# Mutating a minibinder against a Morganella DUF2441 protein

An arginine stands out at this site on the DUF2441 domain-containing protein from Morganella, placing a positive charge on a loop that continues through alanine, proline and isoleucine. The binder is a 76-residue minibinder that meets the target with three helices. All structures and outcomes here are computed, not measured, and each effect comes from comparing predicted interfaces.

Target sequence: MDTFYTLDRCLSLKTGMQLTLAVPQCPVIPLQSHATMMLPDGISRHAENYFLNLSVNLVNSDERYSAIIEMMLEDRRRSCFPEKPSRFQSIFACESVKDVTWFRGYSRAPIATPIFEIHSTTNCHRGDMNLLNMNCPPLELSRRLDLYWRGETDVLWDNYTPFWEVLISLPATVGNVVQE

Starting binder: KDSFTPEEEFRLFYNQGKAFADGGPKEQYEFLKKNYEKFLSYYRRKGMDKQARLTIEYAAKRAPPDQKEEFEKQLQ

The predicted pose of the binder on its target:
Amino acid sequence: MDTFYTLDRCLSLKTGMQLTLAVPQCPVIPLQSHATMMLPDGISRHAENYFLNLSVNLVNSDERYSAIIEMMLEDRRRSCFPEKPSRFQSIFACESVKDVTWFRGYSRAPIATPIFEIHSTTNCHRGDMNLLNMNCPPLELSRRLDLYWRGETDVLWDNYTPFWEVLISLPATVGNVVQE
Amino acid sequence: KDSFTPEEEFRLFYNQGKAFADGGPKEQYEFLKKNYEKFLSYYRRKGMDKQARLTIEYAAKRAPPDQKEEFEKQLQ
């Protein structure tokens, strides 16, 4: 059993809570059917926000670049890294309190956002999230996505520092709140 | 100015991350105290009243004993 650290951005986590996969829900029946076919074991909240959220438009939404990267990452995973946990079936965490407290500021989460332990006995993936940046040519993005799934990194520019996130396959158990 | 420029917002949250990752309890509280009003203003402007209240509670929890009442009275 490994312990990781996650931000409770939705203010919904409680000690002892079981985080589980949910049945995909979408008001558009062909899209609900498609999501169920792609991820028959269910989805995480991340998938609800990026994949099933019909207000996200790949041309006009502020989230378009993140959404495109998420789609490409999952397609690449399914094709070349099927043993790795899907971001659409995972909770995100960090390996240390130090990393998650830095990330709380970096991701513009409120300063008082709680940090919870997450306990996992399942498959996890450690990836450099700083690779996931569309400010590059298409072939370079393709290369970065493969590095992400291989758990590798590279020096993309002067003073590049990787930031290691952990994908934890659901189900997972919420542990204690970290005392700060 | 009455609002944060994008650069000011970036610097505030970047410094938050560094202070809490690299600092101990004293440095973390000093950062929080120094920027407390800025955080509250930012959250309230964005309609994040729950997060504003949590920030007050957090400051009260982190404050030294002789400074806790300053924050606690804001929660009444």

In the starting model, binder Glu9 and Phe13 on helix 1 meet that arginine, target Arg108. Binder Gln16, Phe20, Phe31, Leu32 and Phe39 gather around target Ile111, while binder Tyr43 lies against target Pro110. Helix 3 reaches target Leu11, Ala112 and the C-terminus. Each round makes one mutation in the baseline, the best design so far.

Round 1. E9I, on helix 1, makes the modelled interaction much weaker. Binder Glu9 both rests against target Arg108 and forms a salt bridge with it. Isoleucine keeps the contact but cannot pair with the charge, which suggests that touching the arginine is not enough. Binder Tyr43 also loses its hydrogen bond to the backbone of target Ile111.

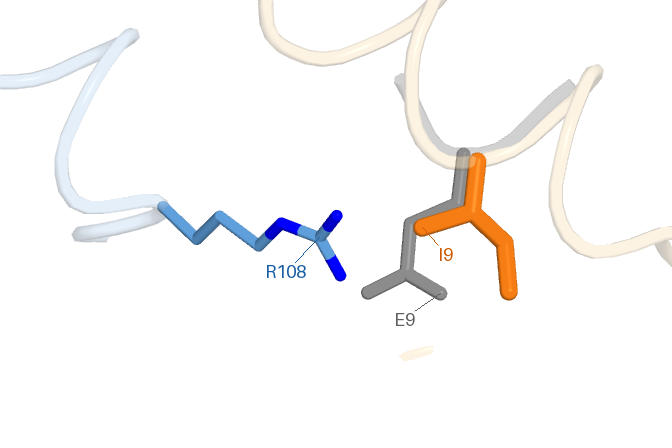
E9I beside target Arg108, with the old side chain in gray, the new one in orange and target residues in blue. Only one of the repeated predictions is pictured each time, with dashes for its possible hydrogen bonds; the description keeps to bonds found in a majority of the models.

Round 2. With Q16R, further along helix 1, predicted affinity falls. Arginine keeps the glutamine's contacts with target Gly105 and Ile111 and adds hydrogen bonds to the target backbone at Arg104, Gly105, Ser107 and Ala109. However, binder Phe31, Leu32 and Phe39 all come away from Ile111. The new bonds may not repay that loss of hydrophobic packing.

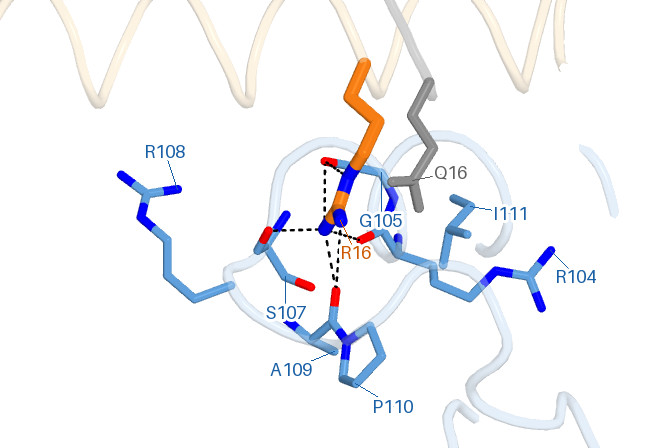
Q16R with the target segment from Arg104 to Ile111.

Round 3. F20Y, also on helix 1, is predicted to be deleterious. The phenylalanine lies against target Thr101 and Ile111. Tyrosine touches target Arg104, Gly105, Pro110 and Ile111, and hydrogen-bonds to the Ile111 backbone. Meanwhile binder Gln16, Phe31 and Leu32 lose their hold on Ile111, so accommodating the hydroxyl seems to disturb the surrounding cluster.

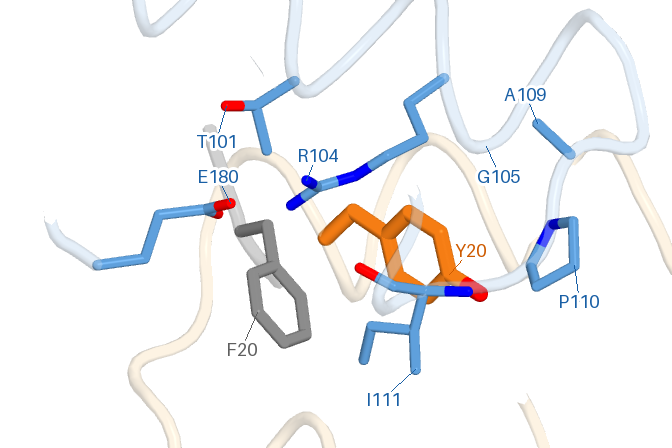
F20Y among target residues including Thr101, Arg104, Gly105, Pro110 and Ile111.

Round 4. D22E, on helix 1, is predicted to stabilize the complex. The aspartate's salt bridge with target Lys98 disappears, and the longer glutamate only grazes Lys98 and Trp102. Elsewhere on the helix, binder Phe13, Lys18 and Ala21 gain contacts with target Gly105, Trp102 and Thr101, respectively, although a few other contacts are lost. The benefit may come from how the helix settles. D22E joins the baseline.

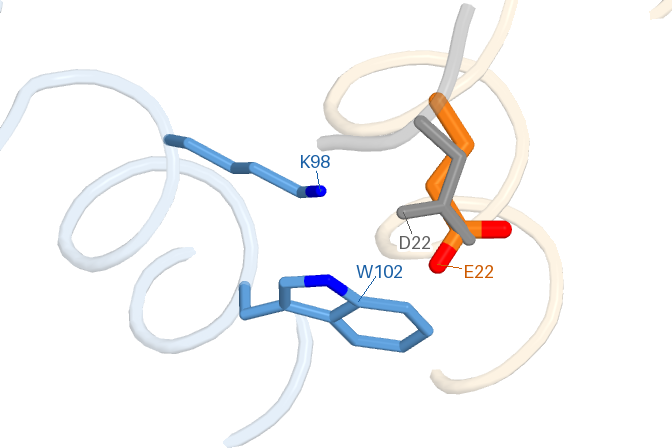
D22E near target Lys98 and Trp102.

Round 5. Y43A, on helix 2, lowers predicted affinity. In the current baseline, binder Tyr43 rests on target Pro110 and hydrogen-bonds to the backbone of Arg108 and Ala109. Alanine is too short for either role and makes no lasting contact. Binder Phe39 picks up contact with Pro110, which may partly compensate.

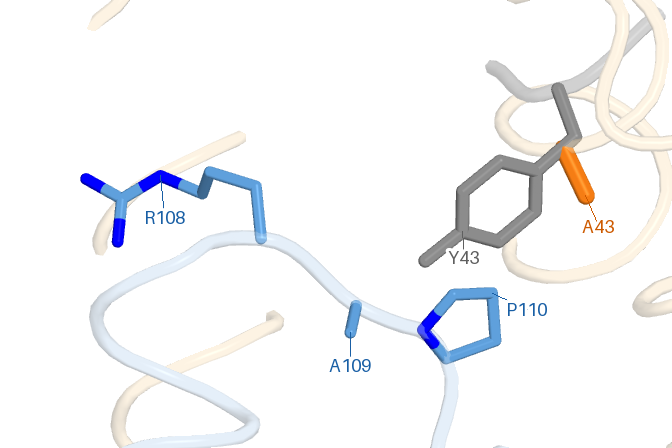
Y43A beside target Arg108, Ala109 and Pro110.

Round 6. E9K is predicted to destabilize the complex severely. The salt bridge gives way to a positive binder lysine close to positive target Arg108, and binder Tyr43 loses its bond to that residue's backbone. Repulsion probably contributes, but uncharged isoleucine also fares badly, so the missing negative charge is the likelier common cause.

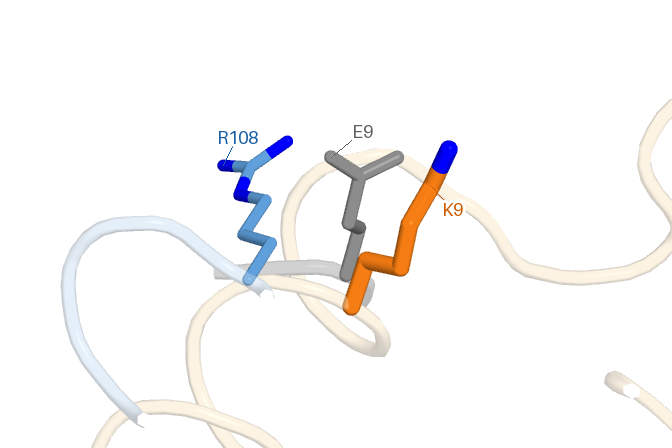
E9K next to target Arg108.

Round 7. The modelled interaction gets far weaker with Y43N. Asparagine still touches target Pro110 but makes none of the tyrosine's backbone hydrogen bonds, and binder Phe39 and Leu54 lose contact with target Ile111 and Ala112, respectively. A short amide apparently cannot replace a ring that covers the proline and carries a hydroxyl out to the backbone. The contacts do not clearly explain why it fares worse than alanine.

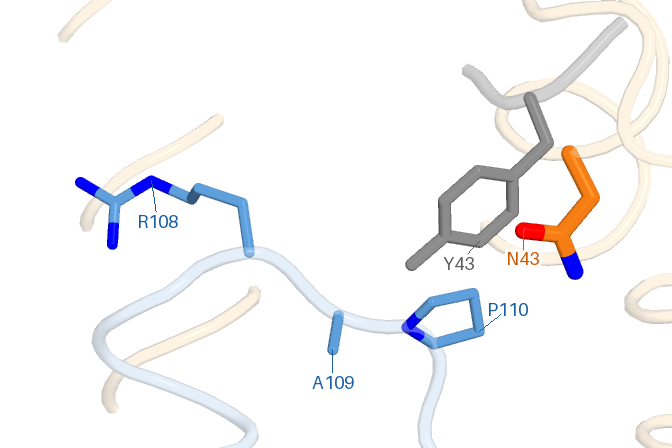
Y43N with target Arg108, Ala109 and Pro110.

Round 8. With E9T, predicted affinity drops sharply. Threonine is short and neutral, so it hardly reaches target Arg108 and forms no salt bridge. The helix 1 contacts that appeared with D22E are lost too. Hydrophobic, positive and small polar replacements at binder position 9 now all point to a need for the carboxylate.

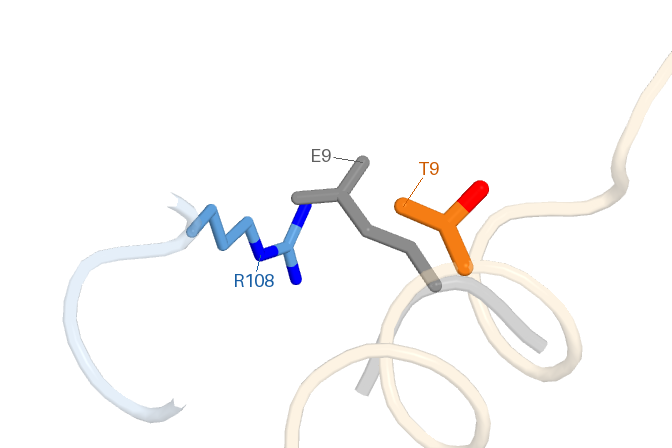
E9T beside target Arg108.

Round 9. F31M, on helix 2, is predicted to be strongly deleterious. The binder's phenylalanine ring sits against target Ile111, whereas methionine only brushes it, and no other contact changes. Both residues are hydrophobic, so the ring's bulk and rigidity probably matter, either for covering Ile111 or for supporting the binder's fold.

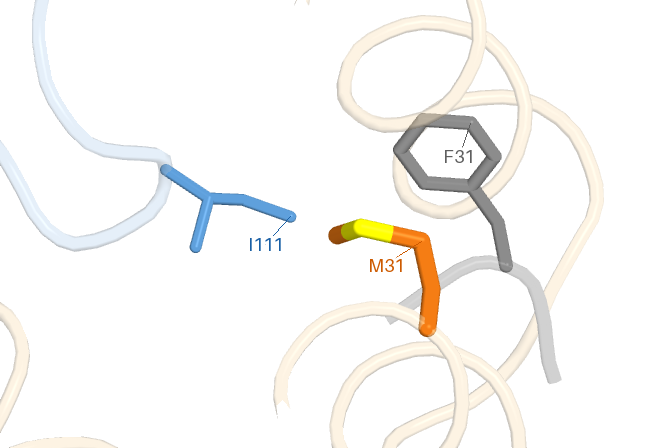
F31M near target Ile111.

Round 10. L32N, at the next position, greatly weakens the modelled interaction. Asparagine touches target Ile111 as leucine does, but offers a polar amide to a side chain that cannot hydrogen-bond. Binder Glu9, Phe13 and Lys18 also lose packing with the target. A polar group in this hydrophobic cluster may unsettle the placement of helix 1.

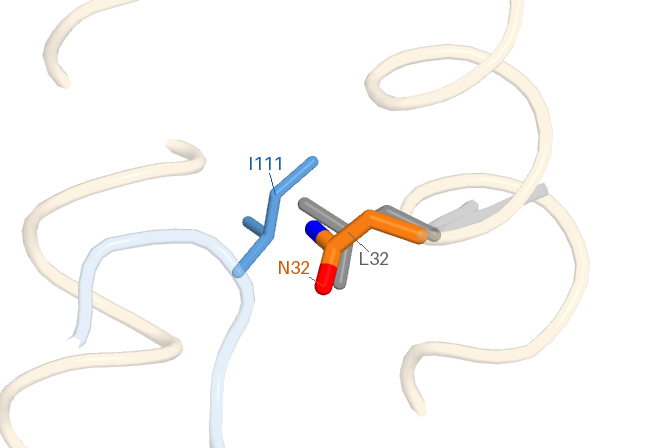
L32N and target Ile111, with the old binder laid onto the new pose.

Round 11. L54W, on helix 3, brings a steep fall in predicted affinity. Binder Leu54 fits against target Leu11 and Ala112, bridging separate loops. With tryptophan the model finds no reliable binding arrangement, so new contacts cannot be assigned. The indole may simply be too large for the space.

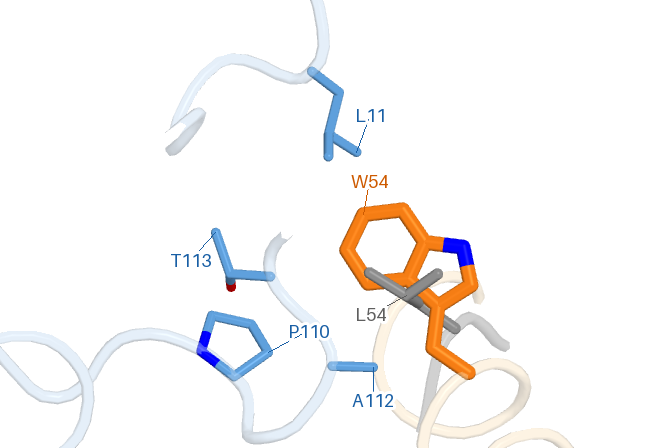
L54W among target Leu11, Pro110, Ala112 and Thr113.

Round 12. With G17D, on helix 1, the modelled interaction gets stronger. Glycine is only marginally in touch with target Thr101 and Trp102, and aspartate is similarly distant from Gly105. Binder Gln51 gains a hydrogen bond to the backbone of target Arg9, while binder Phe13, Tyr14 and Gln16 each give up a contact. These changes do not clearly explain the gain, though replacing a flexible glycine could steady the helix. G17D is carried forward with D22E.

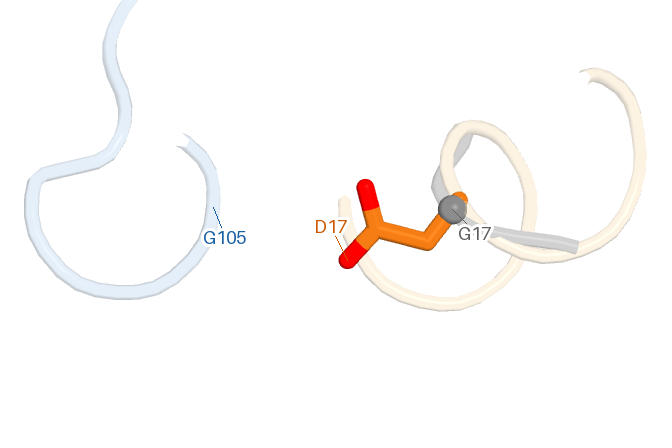
G17D near target Gly105, with the old binder laid onto the new pose.

Round 13. F13S is predicted to destabilize the complex greatly. Binder Phe13, a helical turn from Glu9, lies against target Arg108, and aromatic rings are good partners for an arginine's long, flat-tipped side chain. Serine offers no comparable surface, which probably accounts for the result, but its placement is too uncertain to interpret contacts.

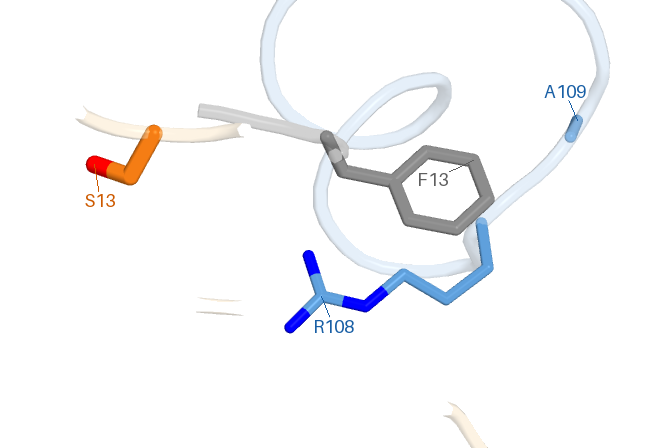
F13S with target Arg108 and Ala109, the variant laid onto the earlier design's pose.

Round 14. F10W, on helix 1, is predicted to be neutral. Phenylalanine and tryptophan both only skim target Arg108, so the larger ring appears to find nothing more to cover. The baseline keeps Phe10.

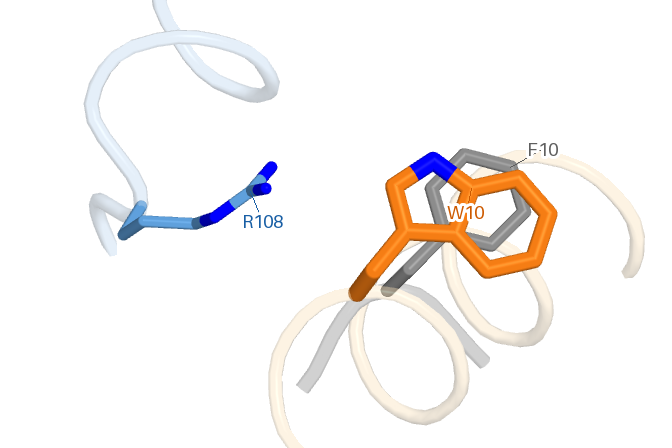
F10W near target Arg108.

Round 15. Predicted affinity falls steeply with Y43E. In this baseline, binder Tyr43 covers target Pro110 and bonds to the Arg108 backbone, while the glutamate variant has no dependable pose. A carboxylate lacks the ring and cannot donate a hydrogen bond to a backbone carbonyl. Together with the alanine and asparagine results, this suggests that the position needs tyrosine's combination of shape and reach.

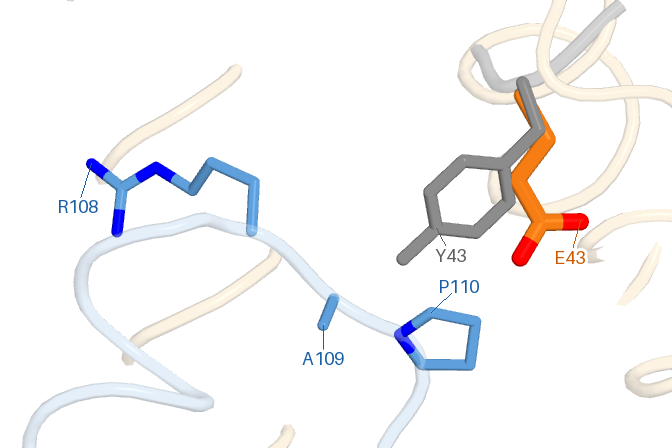
Y43E with target Arg108, Ala109 and Pro110, the variant laid onto the earlier design's pose.

Round 16. F10E raises predicted affinity. Glutamate, like phenylalanine, makes only glancing contact with target Arg108, and no new salt bridge appears. A longer-range attraction to the arginine is a plausible reason, and would fit the lack of change with uncharged tryptophan. F10E enters the baseline alongside G17D and D22E.

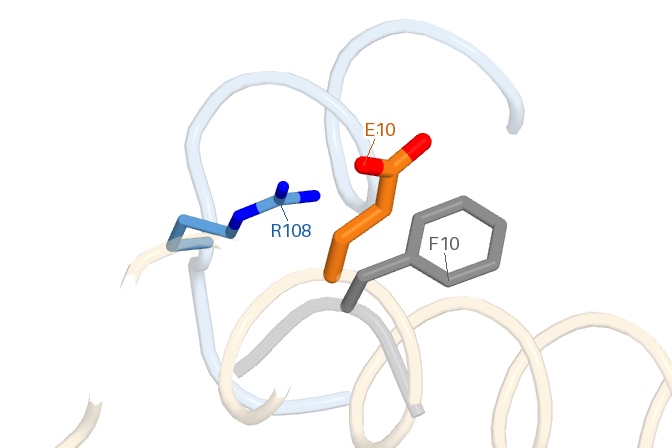
F10E near target Arg108.

Round 17. Q16D is predicted to be highly deleterious. Binder Gln16 rests against target Ile111, and with aspartate the model cannot settle on a binding arrangement. The shorter side chain would bring a charge close to a hydrophobic surface. Since arginine also does worse, this position seems to prefer a neutral residue of about glutamine's length.

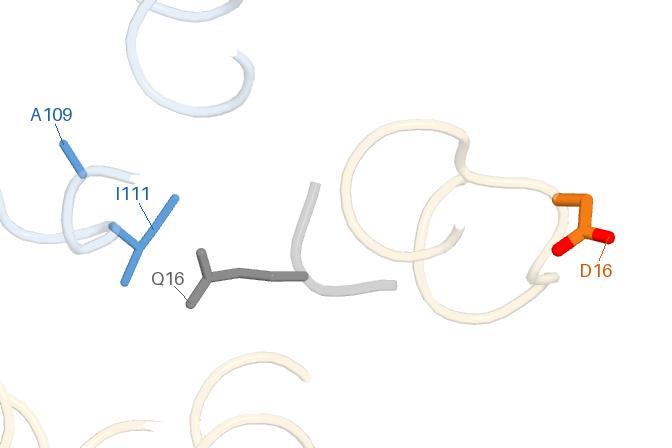
Q16D with target Ala109 and Ile111, the variant laid onto the earlier design's pose.

The best design overall carries F10E, G17D and D22E. Its modelled interaction is much stronger than that of the starting binder, and its interface is predicted with confidence.

Final binder: KDSFTPEEEERLFYNQDKAFAEGGPKEQYEFLKKNYEKFLSYYRRKGMDKQARLTIEYAAKRAPPDQKEEFEKQLQ

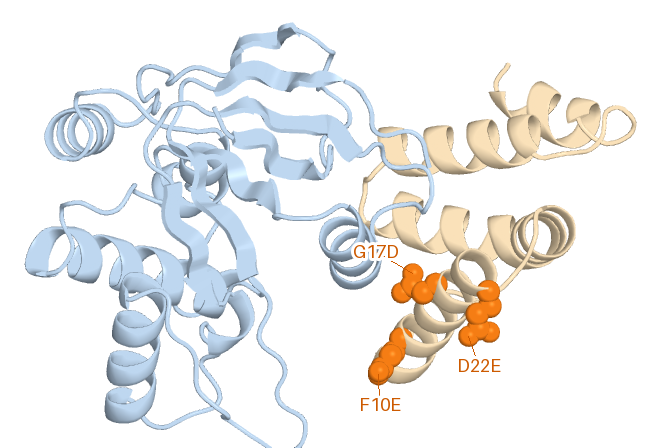
The whole final complex, with the target in pale blue, the binder in pale orange and the side chains that differ from the start as orange spheres.

The predictions favor a binder built around the target loop from Arg108 to Ala112. Target Arg108 calls for a carboxylate at binder position 9 and an aromatic ring at 13, with binder Tyr42 adding contact in the final model. Binder position 43 is best left as tyrosine, which covers target Pro110 and bonds to the loop backbone. Target Ile111 favors neutral Gln16 and nonpolar Phe20 on the binder. Binder Phe31 and Leu32 are also worth keeping, although neither is a steady contact in the final model. On helix 3, leucine at 54 fits against target Leu11, Pro110 and Ala112, flanked by binder Lys50, Gln51 and Tyr58, which are untested.

The predicted gains all come from acidic residues at the edge of the interface, at binder positions 10, 17 and 22, none of which makes firm contact with the target. Acid is disfavored at the closely packed positions 16 and 43. The predictions also argue against removing the charge at 9, losing the rings at 13, 31 or 43, placing a polar group at 32, putting tryptophan at 54, or adding hydrogen bonds at the expense of packing around target Ile111.